# Substitutions in a nanobody against a Brevundimonas DUF1653 protein

A tyrosine, set on a strand beside a proline, marks the site this nanobody was modelled against on the DUF1653 domain-containing protein from Brevundimonas. Hydrophobic side chains surround it, with charged ones nearby.

Target sequence: MSSVEETGAVFAHDVDMTGVARFRHFGAEGPLYEILGPSGDDRVRIRVVQSGEELTYPAAAARQDPRA

Starting nanobody: EVQLVESGGGLVQAGGSLRLSCAASGFTGEIFSMTWYRQAPGKEREWVAAIIEEGLKLYADSVKGRFTISRDNSKNTVYLQMNSLKPEDTAVYYCNVRELVSASPVGGYWGQGTQVTVSS

Predicted complex (target, then binder):
């Protein structure tokens, strides 16, 4: 759960979401999304930047997805 | 063994339609992303359309309203229905599939591509 200041590291299921690290692409050159926090077992809640749509997404996928 | 088989490409006149298929087999984990990319001669590969997780569908602006991505839940097959085709859609189309297994390649698996040529 991200509730700490930007000066501290923030992680959800070992996914770095500190500051700008919370923005990722869906795979290679895909649309941009923002990690919002943990959402169940080994999952994160994300928001698609272009549409505002939110979904639960595998934390393992977010760990692998390229940063913005 | 993991295999992706793309099909459905071909030559079509502008304004026409094609349906691409990507049949995925040999996966042992959960497939959470199935995506179409394309690469035209002299251009960088670009993202076209994706199905993420429970069926979130995303499209590049250049194809919205003309292309529809869908998945057959029983077959791990993704389709790209391409309507109102334009010469600018000419490219090799690639399927990319990502699964939740620790041994998976970073960035997922890629098919060999299928050629789409749209004549004016």
């Amino acid at each position: 759960m991200s509730s700490v200041e930007e000066t501290g590291a923030v992680f959800a299921h070992d996914v770095d979401m500190t500051g700008v690290a919370r923005f990722r692409h869906f795979g290679a050159e895909g649309p941009l999304y923002e990690i919002l926090g943990p959402s169940g077992d080994d999952r994160v809640r994300i928001r698609v930047v272009q549409s505002g749509e939110e979904l639960t997404y595998p934390a393992a996928a977010a760990r692998q997805d390229p940063r913005a | 063994e993991v295999q992706l088989v793309e099909s459905g490409g071909g030559l079509v006149q502008a304004g026409g339609s094609l349906r691409l298929s990507c049949a995925a087999s040999g996966f042992t984990g959960e497939i959470f992303s199935m995506t179409w990319y394309r690469q035209a001669p002299g251009k960088e590969r670009e993202w076209v359309a994706a199905i993420i997780e429970e069926g979130l569908k995303l499209y590049a602006d250049s194809v919205k309203g003309r292309f529809t991505i869908s998945r057959d839940n029983s077959k791990n097959t993704v389709y790209l229905q391409m309507n109102s085709l334009k010469p600018e859609d000419t490219a090799v189309y690639y399927c990319n599939v990502r699964e939740l297994v620790s041994a998976s390649p970073v960035g997922g698996y890629w098919g060999q591509g299928t050629q789409v040529t749209v004549s004016s």

The structures and effects described here are computational predictions, untested by experiment. Numbering runs sequentially along each chain, without an antibody scheme. Each trial was compared with the parent sequence, meaning the best design up to that point.

## Trial 1: Glu53 to Asp and Leu58 to Trp

In CDR2, binder Glu53 formed a salt bridge with target Arg43, while binder Leu58 rested on target Phe26 and Pro31. Changing them to Asp and Trp was expected to lower affinity. Trp reached additionally to target Val48 and Leu55, but Asp held no steady contact. The shorter acid may have fallen short of the arginine, though the two effects were not separated.

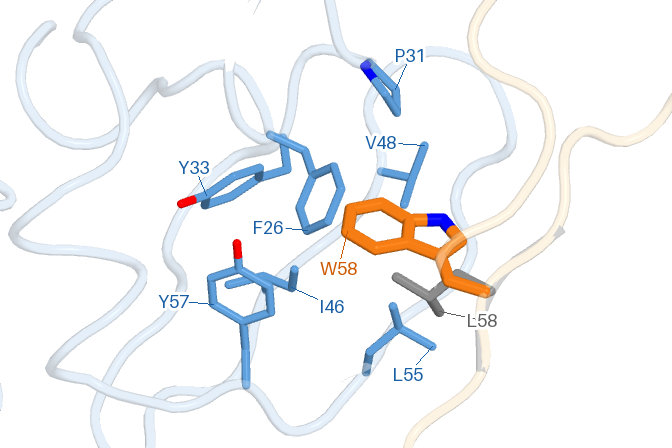
Binder Leu58 to Trp near target Phe26, Pro31, Val48 and Leu55, with the old side chain gray, the new one orange and target residues blue. The close-ups each come from a single predicted structure, whose polar contacts are dashed; the text goes by what most predictions agree on, which may be fewer bonds.

## Trial 2: Leu100 to Ile

Binder Leu100, in CDR3, lay against target Pro58. The Ile form was predicted to perform better than the parent sequence, and it was carried forward. Ile touched the same proline, so the contacts did not explain the gain. Its branch nearer the backbone may have steadied the loop.

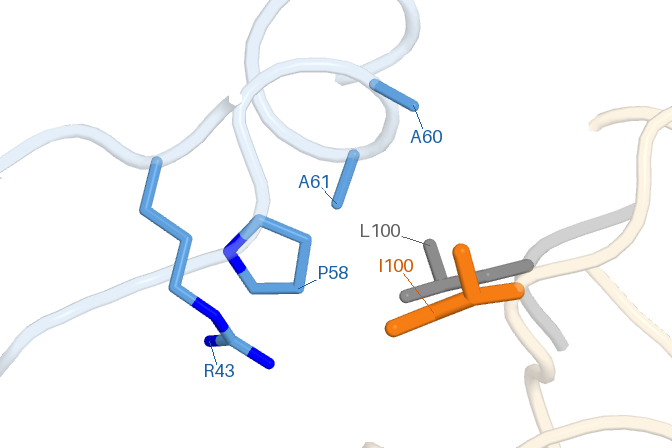
Binder Leu100 to Ile beside target Arg43, Pro58, Ala60 and Ala61.

## Trial 3: Leu56 to Phe

Binder Leu56, in CDR2, touched target Glu53 and Leu55. What Phe did, basically, was leave predicted binding about as it was, so Leu stayed. The ring added target Val48, while binder Glu53 lost touch with target Leu55. There seemed to be room here, but little reward for filling it.

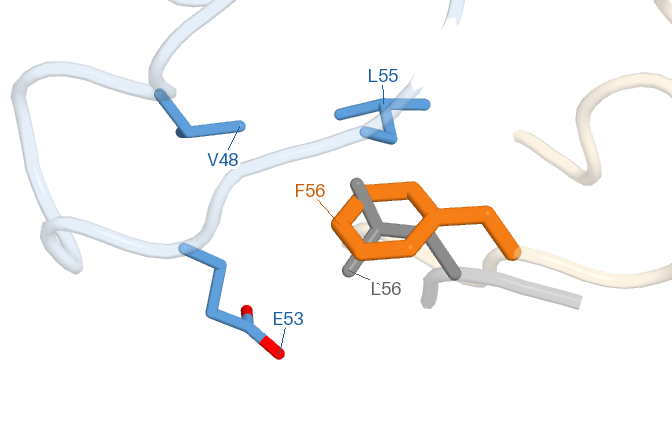
Binder Leu56 to Phe with target Val48, Glu53 and Leu55.

## Trial 4: Arg98 to Glu

Binder Arg98, in CDR3, made a salt bridge with target Asp65. Introducing Glu brought a steep decline in predicted binding. The variant could not be placed on the target with confidence, probably because an attractive charge pair had become two acids repelling each other.

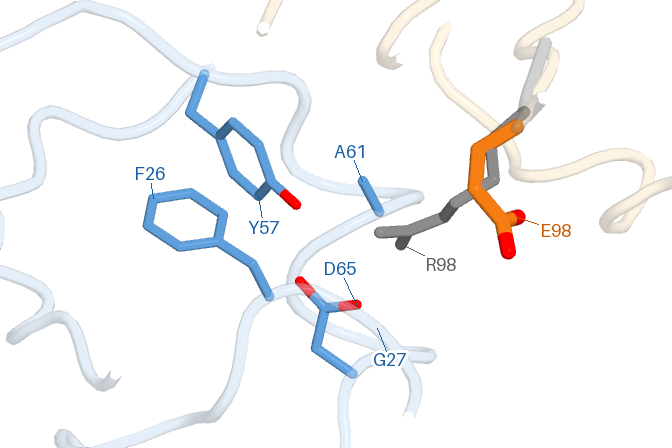
Binder Arg98 to Glu, laid onto the earlier pose, near target Phe26, Tyr57 and Asp65.

## Trial 5: Lys57 to Pro

Binder Lys57, in CDR2, had no lasting contact with the target. Pro in its place was expected to raise affinity and joined the parent sequence. It made no steady contact either, although binder Val106 now met target Gln64. Proline restricts the backbone, so it may have helped indirectly by holding the neighboring side chains in position.

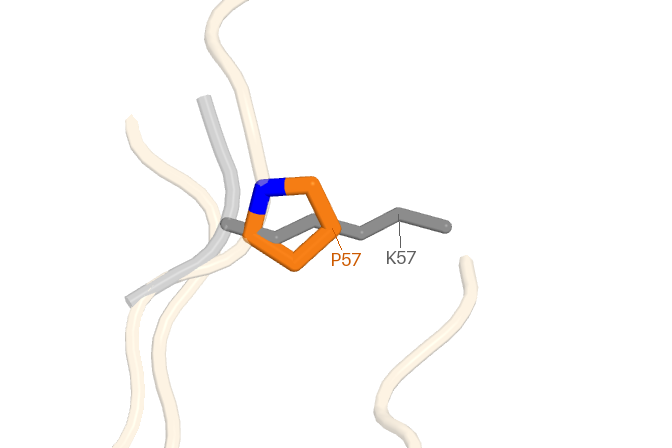
Binder Lys57 to Pro, with no target residue close enough to draw.

## Trial 6: Phe32 to Leu and Leu58 to Tyr

Binder Phe32, in CDR1, leaned on target Tyr57, and binder Leu58 on target Pro31 and Val48. The form with Leu32 and Tyr58 was predicted to perform far worse than the parent sequence. The nanobody shifted, with Leu32 moving to target Pro58 and Ala61, and Tyr58 to target Val48 and Leu55. Binder Ile100 and Val106 lost their contacts. Either substitution could have upset the fit.

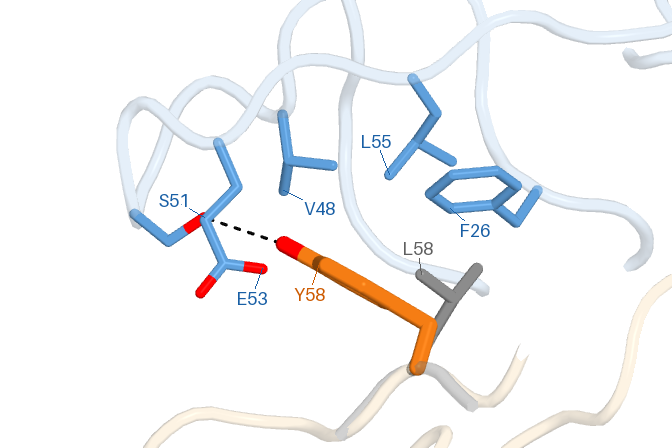
Binder Leu58 to Tyr near target Phe26, Val48 and Leu55.

## Trial 7: Arg98 to Lys

Binder Arg98 was still paired with target Asp65. Swapping it for Lys reduced predicted binding, and Arg stayed. The salt bridge survived, but binder Tyr37 lost its packing against target Ala28, and binder Glu44 came close to the like-charged target Glu29. Positive charge alone seemed insufficient. Arginine's longer reach and broad guanidinium group may have set the geometry better.

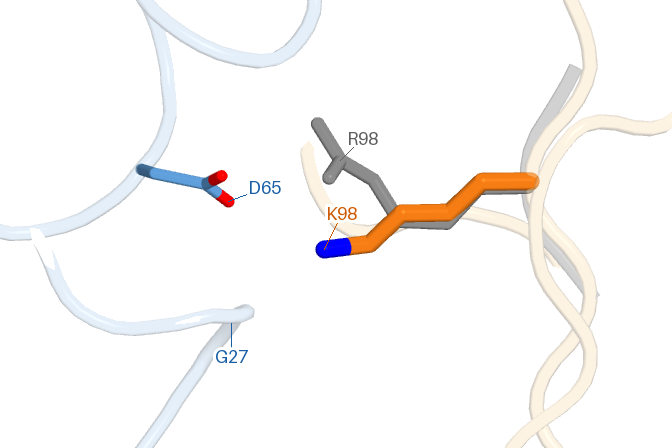
Binder Arg98 to Lys with target Gly27 and Asp65.

## Trial 8: Met34 to Leu and Ser104 to Gly

Neither binder Met34 in CDR1 nor binder Ser104 in CDR3 touched the target consistently. Introducing Leu and Gly improved predicted binding, and both were kept. Leu34 remained off the interface, Gly104 grazed target Ala60, and binder Ala103 gained contact with target Asp42. Glycine may have let the loop settle closer, or leucine may have improved internal packing; their contributions were not isolated.

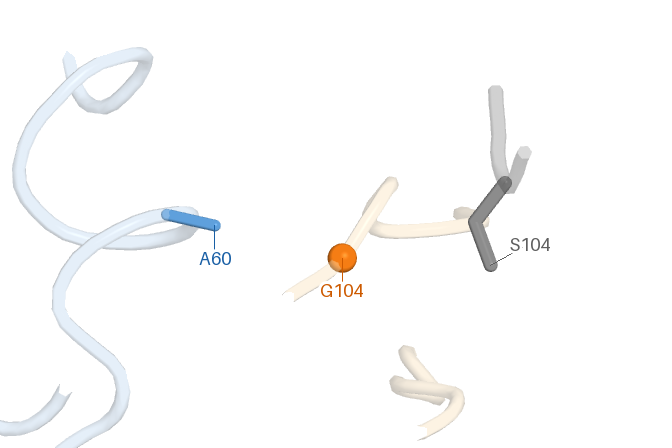
Binder Ser104 to Gly beside target Ala60.

## Trial 9: Val106 to Ser

Binder Val106, in CDR3, sat against Ala60, Ala61 and Gln64 on a target helix. Ser here was expected to lower affinity. It only brushed Gln64, and binder Ala103 came away from target Asp42. A small polar side chain probably covered the alanine methyl groups less well than valine had.

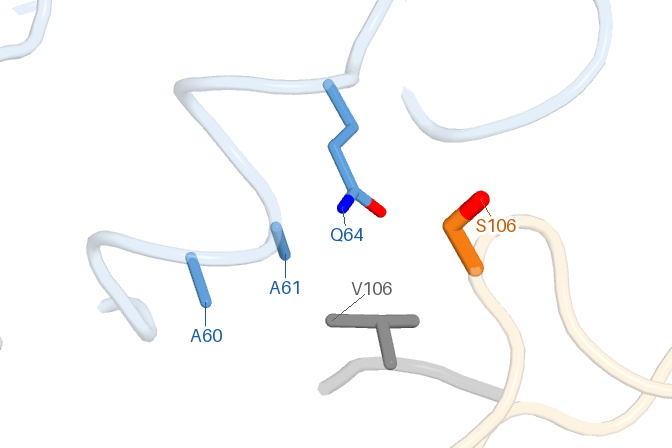
Binder Val106 to Ser facing target Ala60, Ala61 and Gln64.

## Trial 10: Phe32 to Lys

Binder Phe32 covered target Tyr57, Pro58 and Ala61. The Lys form was predicted to perform much worse than the parent sequence. Lys found no steady partner, and binder Val106 lost both target alanines, despite some new packing elsewhere. A flexible, charged chain was likely a poor replacement for a flat ring on this hydrophobic patch.

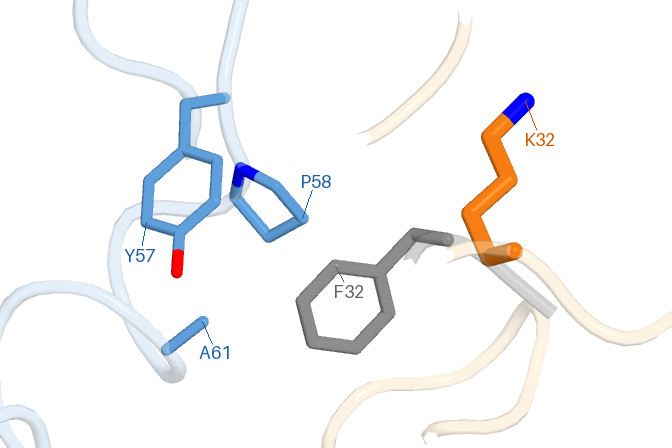
Binder Phe32 to Lys by target Tyr57, Pro58 and Ala61.

## Trial 11: Leu58 to Ser and Val106 to Tyr

Binder Leu58 contacted target Pro31, Val48 and Gln50, while binder Val106 lay on the target helix. Together, Ser58 and Tyr106 sharply reduced predicted binding. No reliable binding orientation emerged. Ser may have left a hydrophobic gap, Tyr may have crowded the helix, or both.

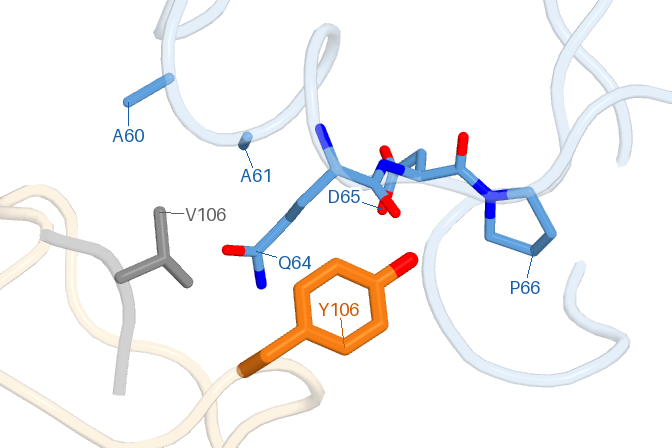
Binder Val106 to Tyr, laid onto the earlier pose, near target Ala60, Ala61 and Gln64.

## Trial 12: Gly55 to Pro and Leu58 to Ser

Binder Gly55, in CDR2, lightly touched target Glu53 and Leu55, and binder Leu58 had the same partners as before. Introducing Pro55 with Ser58 gave a large drop in predicted binding. The placement was again uncertain. Ser58 was common to this trial and the previous one, which cast suspicion on it, but proline could also have distorted a turn that needed glycine.

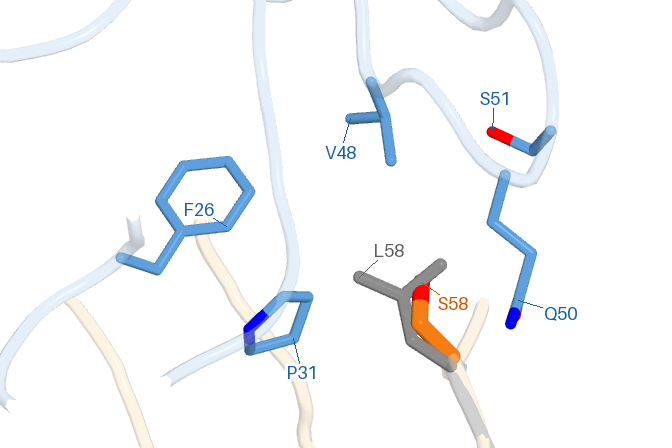
Binder Leu58 to Ser, laid onto the earlier pose, near target Pro31, Val48 and Gln50.

## Trial 13: Ile52 to Leu

Binder Ile52, in CDR2, nestled against target Phe26 and Tyr57. Leu was expected to lower affinity. It kept Phe26 but traded Tyr57 for target Leu55, and binder Leu56 lost its backbone hydrogen bond to target Glu53. A new salt bridge from binder Glu30 to target Arg43 did not compensate. Since Ile and Leu are the same size, branching likely made the difference.

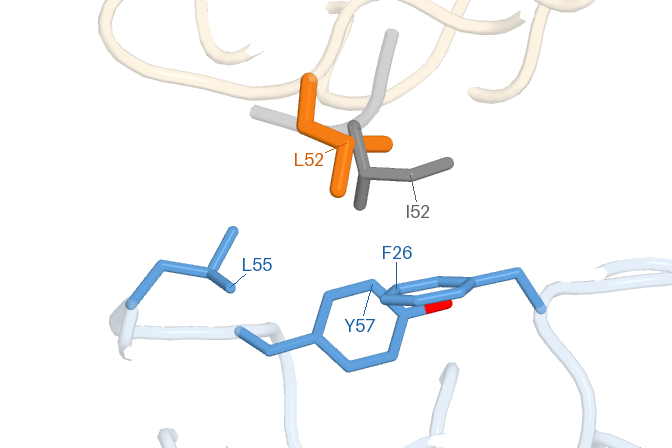
Binder Ile52 to Leu among target Phe26, Leu55 and Tyr57.

## Trial 14: Phe32 to Tyr and Arg98 to Ala

Both binder residues met target Tyr57, Phe32 by packing and Arg98 through a hydrogen bond alongside its Asp65 salt bridge. The form with Tyr32 and Ala98 was predicted to perform far worse than the parent sequence. Tyr32 only skimmed target Tyr57 and Asp65, and Ala98 held no contact. Losing arginine plausibly contributed, given the earlier trials, but the added hydroxyl's effect remained unknown.

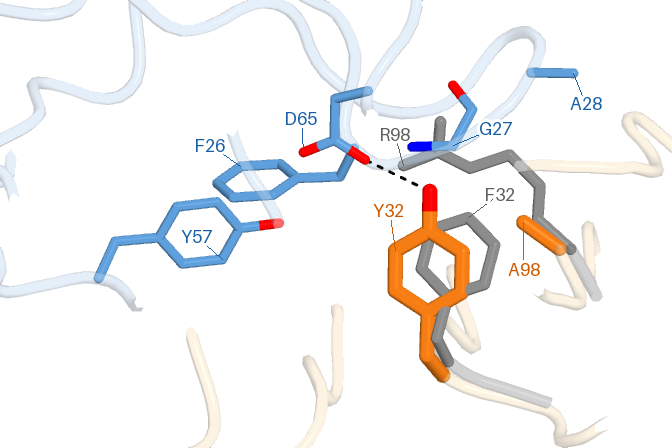
Binder Phe32 to Tyr and Arg98 to Ala near target Phe26, Tyr57 and Asp65.

## Trial 15: Leu58 to Phe and Arg98 to Lys

Binder Leu58 rested on target Pro31, Val48 and Gln50, and binder Arg98 linked target Tyr57 and Asp65. Phe58 with Lys98 greatly reduced predicted binding. The nanobody moved, Phe exchanged target Gln50 for Phe26, and Lys kept the salt bridge without the hydrogen bond. Lys alone had cost less in an earlier parent sequence, suggesting that the ring added to the damage.

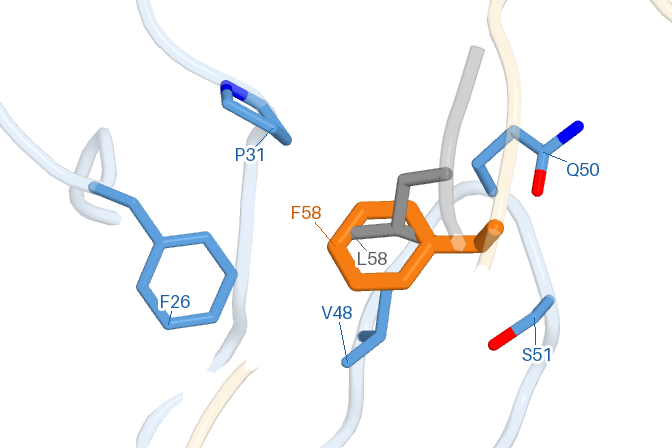
Binder Leu58 to Phe near target Phe26, Pro31, Val48 and Gln50.

## Trial 16: Glu53 to Gly

Binder Glu53 held its salt bridge to target Arg43. Introducing Gly caused a major decline in predicted binding. With no side chain, the position lost steady contact with the target. Together with the Asp variant, this suggested a need for an acid long enough to reach the arginine, though glycine may also have loosened the loop.

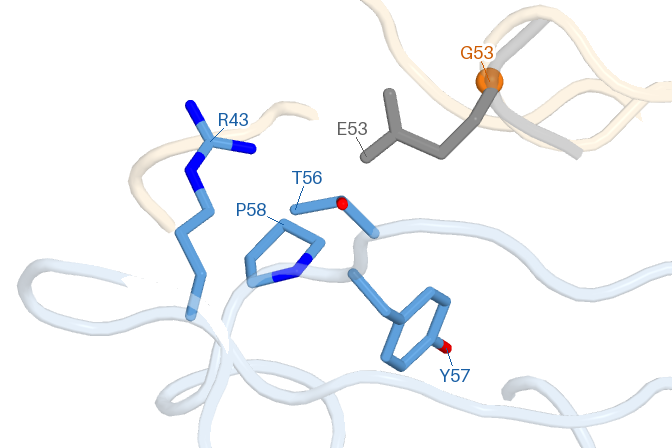
Binder Glu53 to Gly near target Arg43, Tyr57 and Pro58.

## The overall best design

The best design came from trial 8 and carried Met34 to Leu, Lys57 to Pro, Leu100 to Ile and Ser104 to Gly. It was predicted to bind far better than the starting nanobody, with a confidently modelled interface.

Final nanobody: EVQLVESGGGLVQAGGSLRLSCAASGFTGEIFSLTWYRQAPGKEREWVAAIIEEGLPLYADSVKGRFTISRDNSKNTVYLQMNSLKPEDTAVYYCNVREIVSAGPVGGYWGQGTQVTVSS

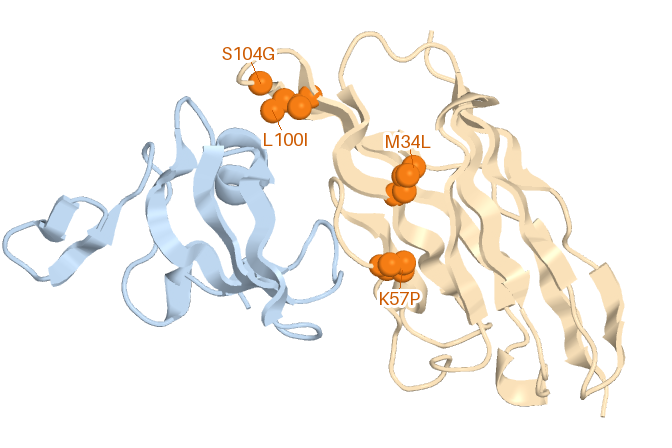
The final complex, with the target pale blue, the binder pale orange and the substituted side chains as orange spheres.

## What this target wants from a binder

The predictions favored hydrophobic cover around target Tyr57 and Pro58, supplied by binder Phe32, Ile52 and Ile100, with a compact nonpolar Val106 against the target helix. They also favored long charged side chains: binder Glu53 for target Arg43, and binder Arg98 for target Asp65 and Tyr57. Framework Tyr37 and Trp47 of the binder met the target loop from Ala28 to Pro31, but were never varied.

At binder position 58, every design with Ser or an aromatic ring fared worse than its Leu parent, although each also carried another substitution. The clearer things to avoid in the binder were Lys at 32, Leu at 52, Gly at 53, Glu or Lys at 98, and Ser at 106. The predicted gains came from keeping the main contacts and making small changes around them, including a proline in CDR2 that never steadily touched the target.